# Mutational analysis of an antibody Fv against the CWC22 MI domain

The starting design was an antibody Fv modelled against the MI domain of the *Caenorhabditis elegans* pre-mRNA-splicing factor CWC22. All structures and binding effects described here were predicted by computation, not measured.

Target sequence: AFRREVYLTMQSSLDYQEAAHKLLKMKIPDSMQNELCAMLVDCCAQQRTYERFYGMLIERFCRLRLEYQQYFEKLCQDTYSTIHRIDITKLRNLARLIAHLLSTDAIDWKILADMKM

Starting design: VH: QVQLVQSGAEVKKPGASVKVSCKASGYTFTDSRIHWVRQAPGQGLEWVGWISTDSGNTFYAQKFRGRVTMTRDTSISTAYMELSRLRSDDTAVYYCARRSDDYENYGFAYWGRGTLVTVSS VL: QAVLTQPPSVSGAPGQRVTISCTGSSSNIGTDFEVHWYQQLPGTAPKLLIYGNDDRPSGVPDRFSGSKSGTSASLAITGLQAEDEADYYCQSADRRLSSQVFGGGTQLTVL

Backbone model:
Amino acid sequence: AFRREVYLTMQSSLDYQEAAHKLLKMKIPDSMQNELCAMLVDCCAQQRTYERFYGMLIERFCRLRLEYQQYFEKLCQDTYSTIHRIDITKLRNLARLIAHLLSTDAIDWKILADMKM
Amino acid sequence: QVQLVQSGAEVKKPGASVKVSCKASGYTFTDSRIHWVRQAPGQGLEWVGWISTDSGNTFYAQKFRGRVTMTRDTSISTAYMELSRLRSDDTAVYYCARRSDDYENYGFAYWGRGTLVTVSS
Amino acid sequence: QAVLTQPPSVSGAPGQRVTISCTGSSSNIGTDFEVHWYQQLPGTAPKLLIYGNDDRPSGVPDRFSGSKSGTSASLAITGLQAEDEADYYCQSADRRLSSQVFGGGTQLTVL
Repeated sequence: AFRREVYLTMQSSLDYQEAAHKLLKMKIPDSMQNELCAMLVDCCAQQRTYERFYGMLIERFCRLRLEYQQYFEKLCQDTYSTIHRIDITKLRNLARLIAHLLSTDAIDWKILADMKM
Repeated sequence: QVQLVQSGAEVKKPGASVKVSCKASGYTFTDSRIHWVRQAPGQGLEWVGWISTDSGNTFYAQKFRGRVTMTRDTSISTAYMELSRLRSDDTAVYYCARRSDDYENYGFAYWGRGTLVTVSS
Repeated sequence: QAVLTQPPSVSGAPGQRVTISCTGSSSNIGTDFEVHWYQQLPGTAPKLLIYGNDDRPSGVPDRFSGSKSGTSASLAITGLQAEDEADYYCQSADRRLSSQVFGGGTQLTVL
């Protein structure tokens, strides 16, 4: 139910700014914030190719609250630690998402120190 | 009424560990993260980290990574913070806190009374 | 060393106005992250006084007000009363530290 509502909200939106506005208006409980973040990443990874819509949407959330930035920084670290289990299309989309977030300073470059080895 | 009831004061020696508890009531425990904030005697507030009480996911301030572990037990609506390899400068009151029920208010509206942890030889 | 800088103490006479500054940087107060303020009476837990830069929780008198500009925030207390004698802390998120950060605290004395 929650995941379906988030998906439909994104699909009905003209651009990432409208999607962000609609998602914030849902008044998502604090406990569901990680699930929201996971869904955004899953939607991005599931696309045939990387779509800027998801990069821009996730960047906006990172700038909105520290907890979103913290989640996506941990996502980068977790993705790296499980890289061998991710199919190539999904990995390419996630790599481009991460590159977008780093290049726009939406997440902190210090996470690269933890990604070595 | 939202309440956060913390465990009692502890005295520990350097090198030991301490586990502080925070029992929540008056709301659905898994709806909100629990934050931990400490205050050394005569000093200011210092954020330690948070735990998502639903998933068990945690995030710790850099200073405490490697020494702090936060857990929860949803069956008794209780969050825990364990700090290991204690040293004298860990002497502080340790508070658990939670954000407001108001979705637009991200401030810490609810606080436990604090748990004094004293580390001395 | 507190990340956010507050004066260690301020004082005022009853009925007067005092302000407490909170100075940060572009990584914390200078972001879109919001500033919150807490009052701490001796021997008690902090109490949320101002959230969202300038909003008051229910039950906080309107003589307390907050503001934020650039990399600094300010708490103003008008109509100063004896019971306002307490410690006051500002709080912001910091995107470089990936942490909630507090000011060092300001001890308000009512003369």

Binder residues are marked HC (heavy chain) or LC (light chain) and numbered sequentially along each chain; unmarked residues belong to the target.

The HC met the region around D30 and S31, where HC R33 formed a salt bridge with D30, and reached Q70 through HC W50 and HC F59. LC F33 lay against R63 to L66, while LC R95 hydrogen-bonded to Q69 and LC R96 paired with D105 and D108. Each mutant was compared with its parent, the best design up to that point.

## 1. HC W50Q + HC F59Q

The binder bearing HC W50Q + HC F59Q was predicted to engage the target less tightly than the parent. HC Q59 still rested against Q70, but HC Q50 lacked the tryptophan's hydrogen bond to it. Flexible glutamines probably covered this surface less well than aromatic rings. The parent was retained.

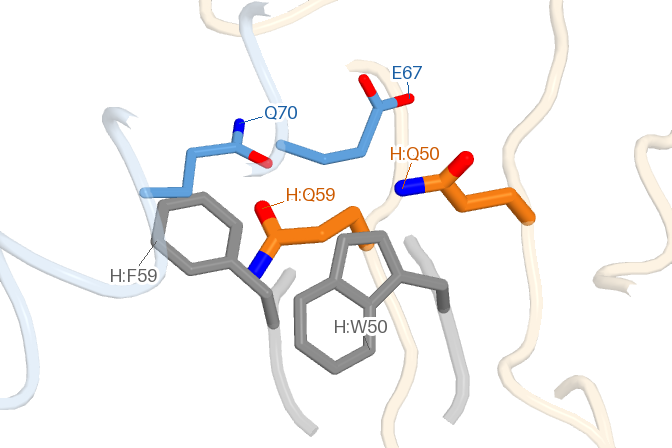
HC W50Q + HC F59Q near E67 and Q70, with old side chains gray, new ones orange and target residues blue. In every panel, a dashed line is a polar contact in that particular model; the text follows the consensus of the predictions, so the two can differ.

## 2. LC A93V + LC S98Y

Carrying LC A93V + LC S98Y, the binder was greatly impaired in predicted binding and was set aside. In the parent, LC A93 touched L66 and LC S98 hydrogen-bonded to Q70 and E73. Enlarging both may have crowded CDR-L3, but the mutant could not be placed reliably on the target.

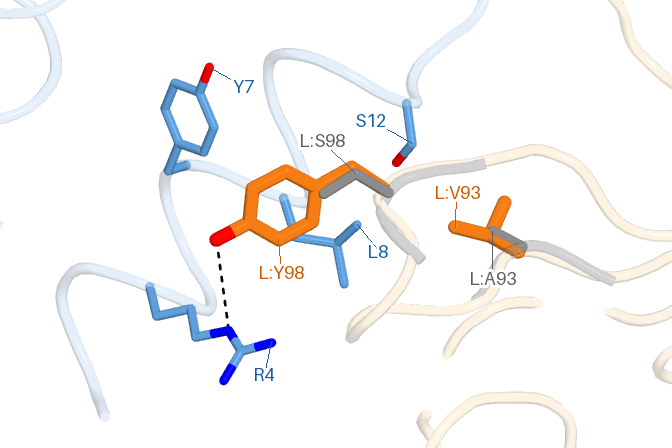
LC A93V + LC S98Y, with the parent overlaid on the new pose and target R4, Y7, L8 and S12 drawn.

## 3. HC R99Y + LC R95A

The HC R99Y + LC R95A mutant seemed, in the model, to bind about as strongly as the parent, which was kept. HC Y99 exchanged contact with D30 for packing against R65 and E67, and hydrogen-bonded to the latter. LC A95 gave up hydrogen bonds to Q69 and A106. Gain and loss may have cancelled, or both may have mattered little.

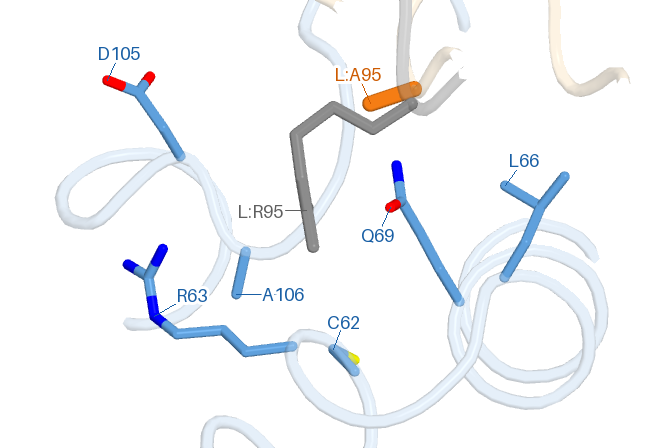
LC R95A beside Q69, D105 and A106.

## 4. HC S32I + LC F33Y

With HC S32I + LC F33Y, the binder was computed to engage the target about as tightly as the parent. HC residue 32 remained peripheral. LC Y33 preserved the ring's packing and added hydrogen bonds to Q69 and the C62 backbone, perhaps only repaying the cost of taking its hydroxyl out of water. Neither mutation was adopted.

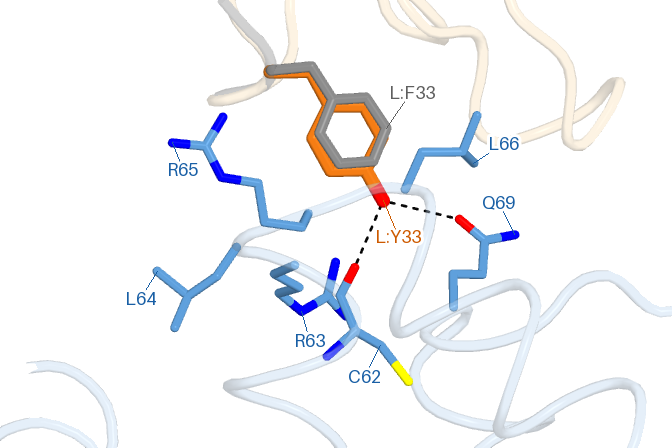
LC F33Y with C62 to L66 and Q69.

## 5. LC S98Y

LC S98Y alone impaired predicted binding relative to the parent and was dropped. The tyrosine kept the bonds to Q70 and E73 and also reached D108 and K110, yet HC D31 lost its backbone bond with S31 and HC R33 its bond to N34. The bulkier residue may have gained local contacts by shifting the whole Fv.

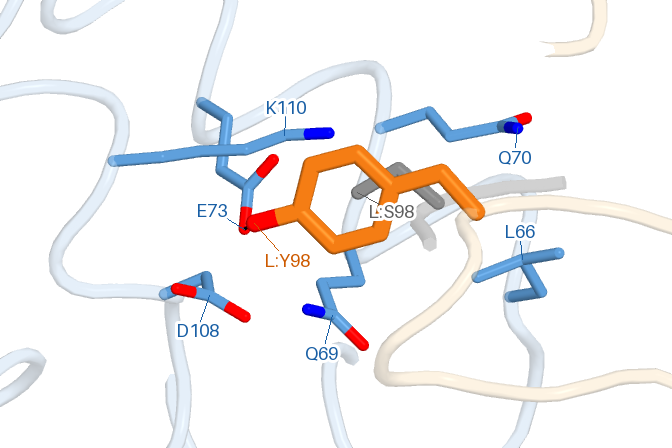
LC S98Y among Q70, E73, D108 and K110.

## 6. HC N57E + LC D32E

The HC N57E + LC D32E mutant was predicted to bind more strongly and became the parent. Both original side chains had only grazed the target, whereas HC E57 hydrogen-bonded to N34 and LC E32 lay against R63. Glutamate's longer reach plausibly helped, although the two contributions were not separated.

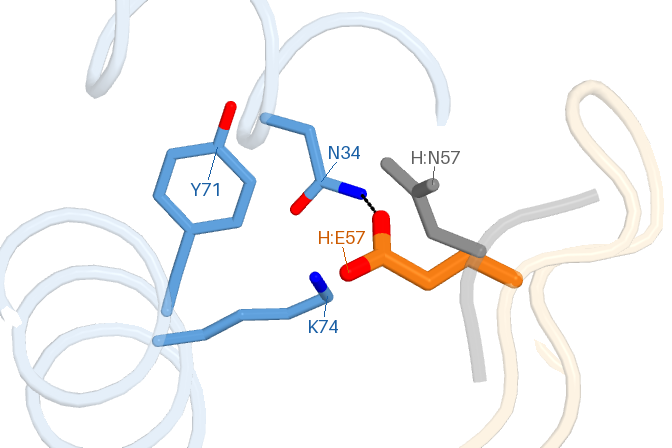
HC N57E with N34, Y71 and K74.

## 7. HC R99W + LC R96E

The binder bearing HC R99W + LC R96E was expected to engage the target far less tightly than the parent and was discarded. HC W99 removed a positive charge near R65 but found no stable contact. LC E96 lost the salt bridge to D108 and brought negative charge to an acidic loop, a likely source of repulsion.

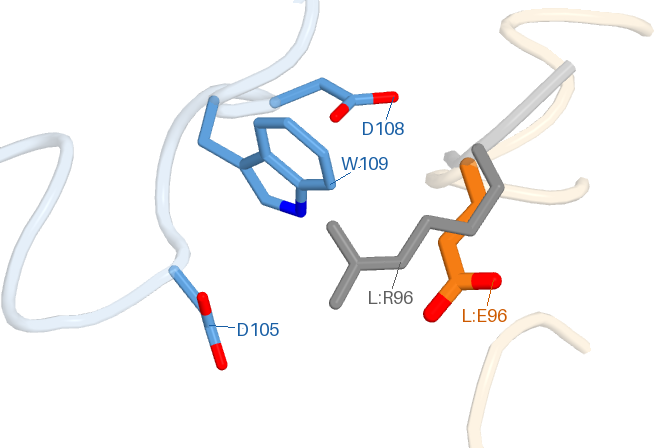
LC R96E near D105, D108 and W109.

## 8. HC R33E + HC F59S

Carrying HC R33E + HC F59S, the binder was severely impaired in computed binding, so the parent stood. HC E33 gained a salt bridge with R65 but lost hydrogen bonds to D30 and N34 and sat near the acidic D30 and E67. HC S59 replaced ring packing against Q70 with a hydrogen bond. Repulsion and lost packing may both have contributed.

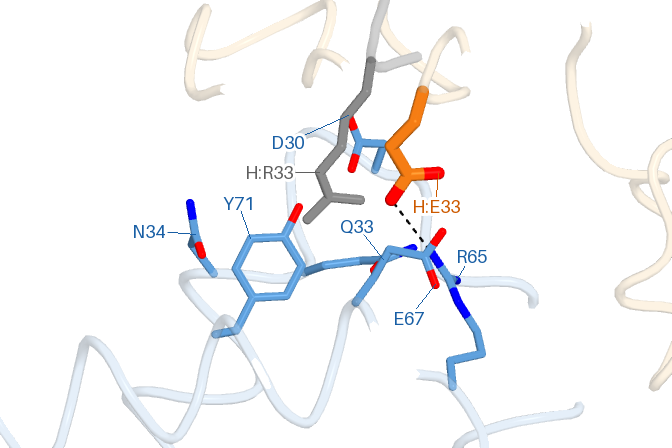
HC R33E among D30, N34, R65 and E67.

## 9. LC F33Y + LC R95Y

In the model, LC F33Y + LC R95Y appeared to bind far less strongly than the parent and was rejected. LC Y33 made the same contacts as in mutant 4. LC Y95 kept the backbone bond to Q69 but lost the packing and salt bridge with D105. Since LC F33Y had been tolerated in another pairing, LC R95Y was the likelier cause.

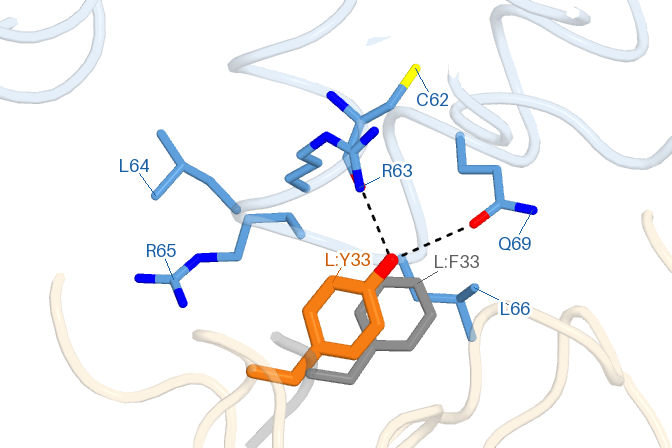
LC F33Y alongside C62 to L66 and Q69.

## 10. HC S52N

The binder bearing HC S52N was predicted to engage the target far more tightly and became the parent. The serine had made no lasting contact, whereas the longer asparagine rested against S31 and hydrogen-bonded to its backbone. HC D31 gained contacts with P29 and S31, and HC E104 paired with K25. The amide probably helped to seat the HC on this segment.

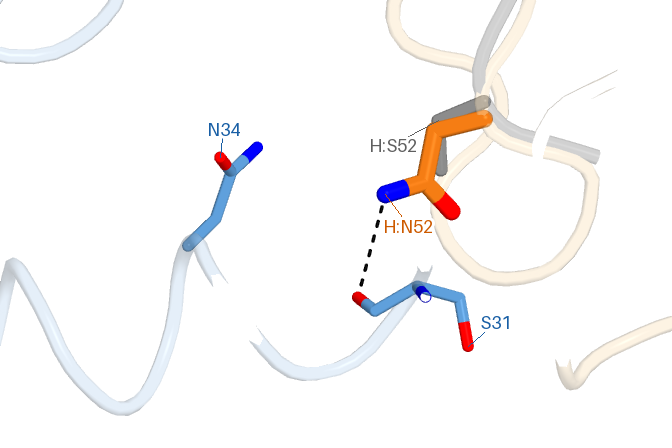
HC S52N beside S31 and N34.

## 11. HC R33L + HC D54N

With HC R33L + HC D54N, predicted binding improved, and both mutations were carried forward. HC L33 still touched D30, giving up the arginine's salt bridge and hydrogen bonds but also its unfavourable charge near R65. HC N54, like the aspartate, only brushed S31 and M32. Elsewhere, HC W50 gained packing against Y71, while HC E57 lost its bond to N34 and HC E104 its pairing with K25. Reduced repulsion may have outweighed the losses, but neither mutation was tested alone.

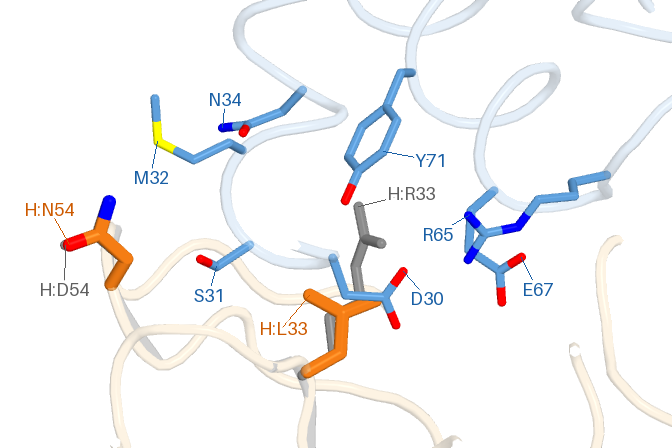
HC R33L + HC D54N with D30, S31, M32, R65 and E67.

## 12. HC S32I + LC R95Y

The HC S32I + LC R95Y mutant was computed to bind far less strongly than the parent and was not kept. No dependable pose emerged. In the parent, HC S32 was marginal, whereas LC R95 contacted Q69, D105 and A106. Together with mutants 4 and 9, this implicated LC R95Y. Because alanine had been tolerated there in mutant 3, poor fit of the ring may have mattered more than lost charge.

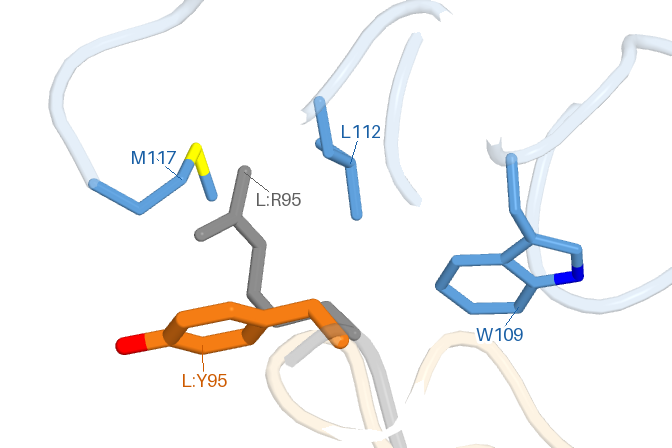
LC R95Y, with the parent overlaid on the new pose and target W109, L112 and M117 drawn.

## 13. HC F59H + LC S98I

Bearing HC F59H + LC S98I, the binder was modelled to engage the target less tightly than the parent, which was retained. HC H59 kept its packing against Q70 and added a hydrogen bond. LC I98 touched L66 and Q70 without the serine's hydrogen bonds, and HC W50 also lost its bond to Q70. A weaker polar network around Q70 was a plausible explanation.

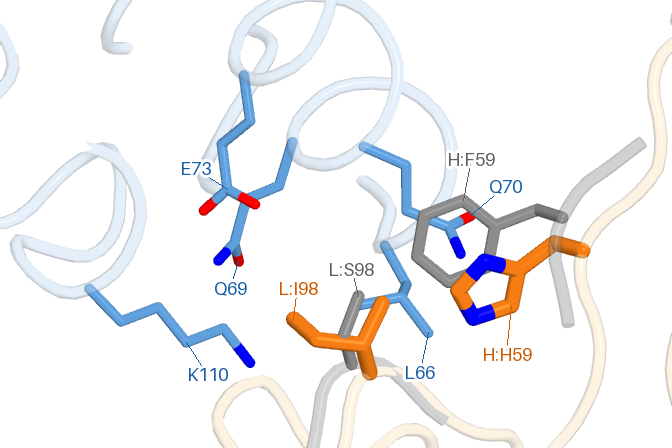
HC F59H + LC S98I around L66, Q70 and E73.

## 14. HC E57P + LC F33D

HC E57P + LC F33D impaired predicted binding and was not adopted. HC residue 57 made little contact before or after, although proline could have altered its loop. LC D33 scarcely reached the stretch that phenylalanine had covered, and LC E32 lost contact with R63. Despite its arginines, this patch seemed better suited to a ring than to a short carboxylate.

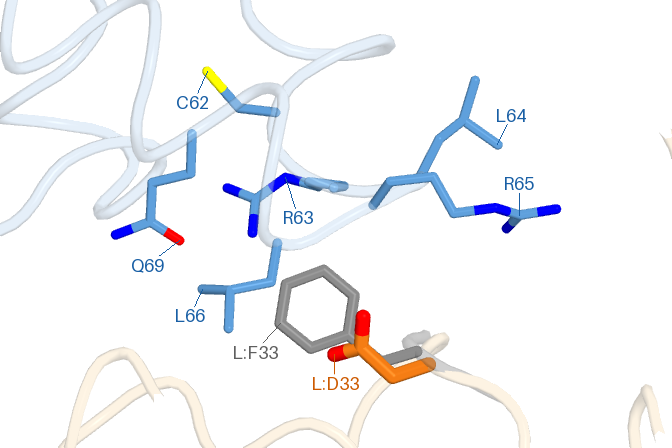
LC F33D with C62 to L66 and Q69.

## The final design and the target's preferences

The best design was mutant 11, which carried HC R33L + HC S52N + HC D54N + HC N57E + LC D32E and was predicted to bind far more strongly than the start.

Final design: VH: QVQLVQSGAEVKKPGASVKVSCKASGYTFTDSLIHWVRQAPGQGLEWVGWINTNSGETFYAQKFRGRVTMTRDTSISTAYMELSRLRSDDTAVYYCARRSDDYENYGFAYWGRGTLVTVSS VL: QAVLTQPPSVSGAPGQRVTISCTGSSSNIGTEFEVHWYQQLPGTAPKLLIYGNDDRPSGVPDRFSGSKSGTSASLAITGLQAEDEADYYCQSADRRLSSQVFGGGTQLTVL

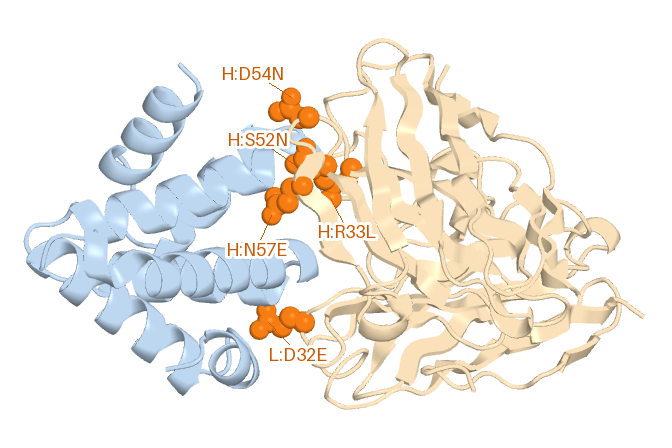
The final complex, with the target pale blue, the binder pale orange and side chains that differ from the start as orange spheres.

Around D30 and S31, the predictions favoured backbone hydrogen bonds from HC T30 and HC D31, supported by asparagine at HC 52, the only gain traced to a single mutation. Leucine at HC 33 with asparagine at HC 54, and glutamates at HC 57 and LC 32, were favoured as pairs. From R63 to Y71, the preferred designs kept aromatic rings at LC 33, HC 50 and HC 59, with small residues at LC 93 and LC 98. The acidic loop bearing D105 and D108 was matched by arginines at LC 96 and LC 95, although alanine was tolerated at the latter in one pairing.

The predictions argued against bulk at LC 98 and, on the evidence of paired mutations only, against tyrosine at LC 95, acidic residues at HC 33 or LC 96, and replacing the aromatic rings with smaller polar side chains.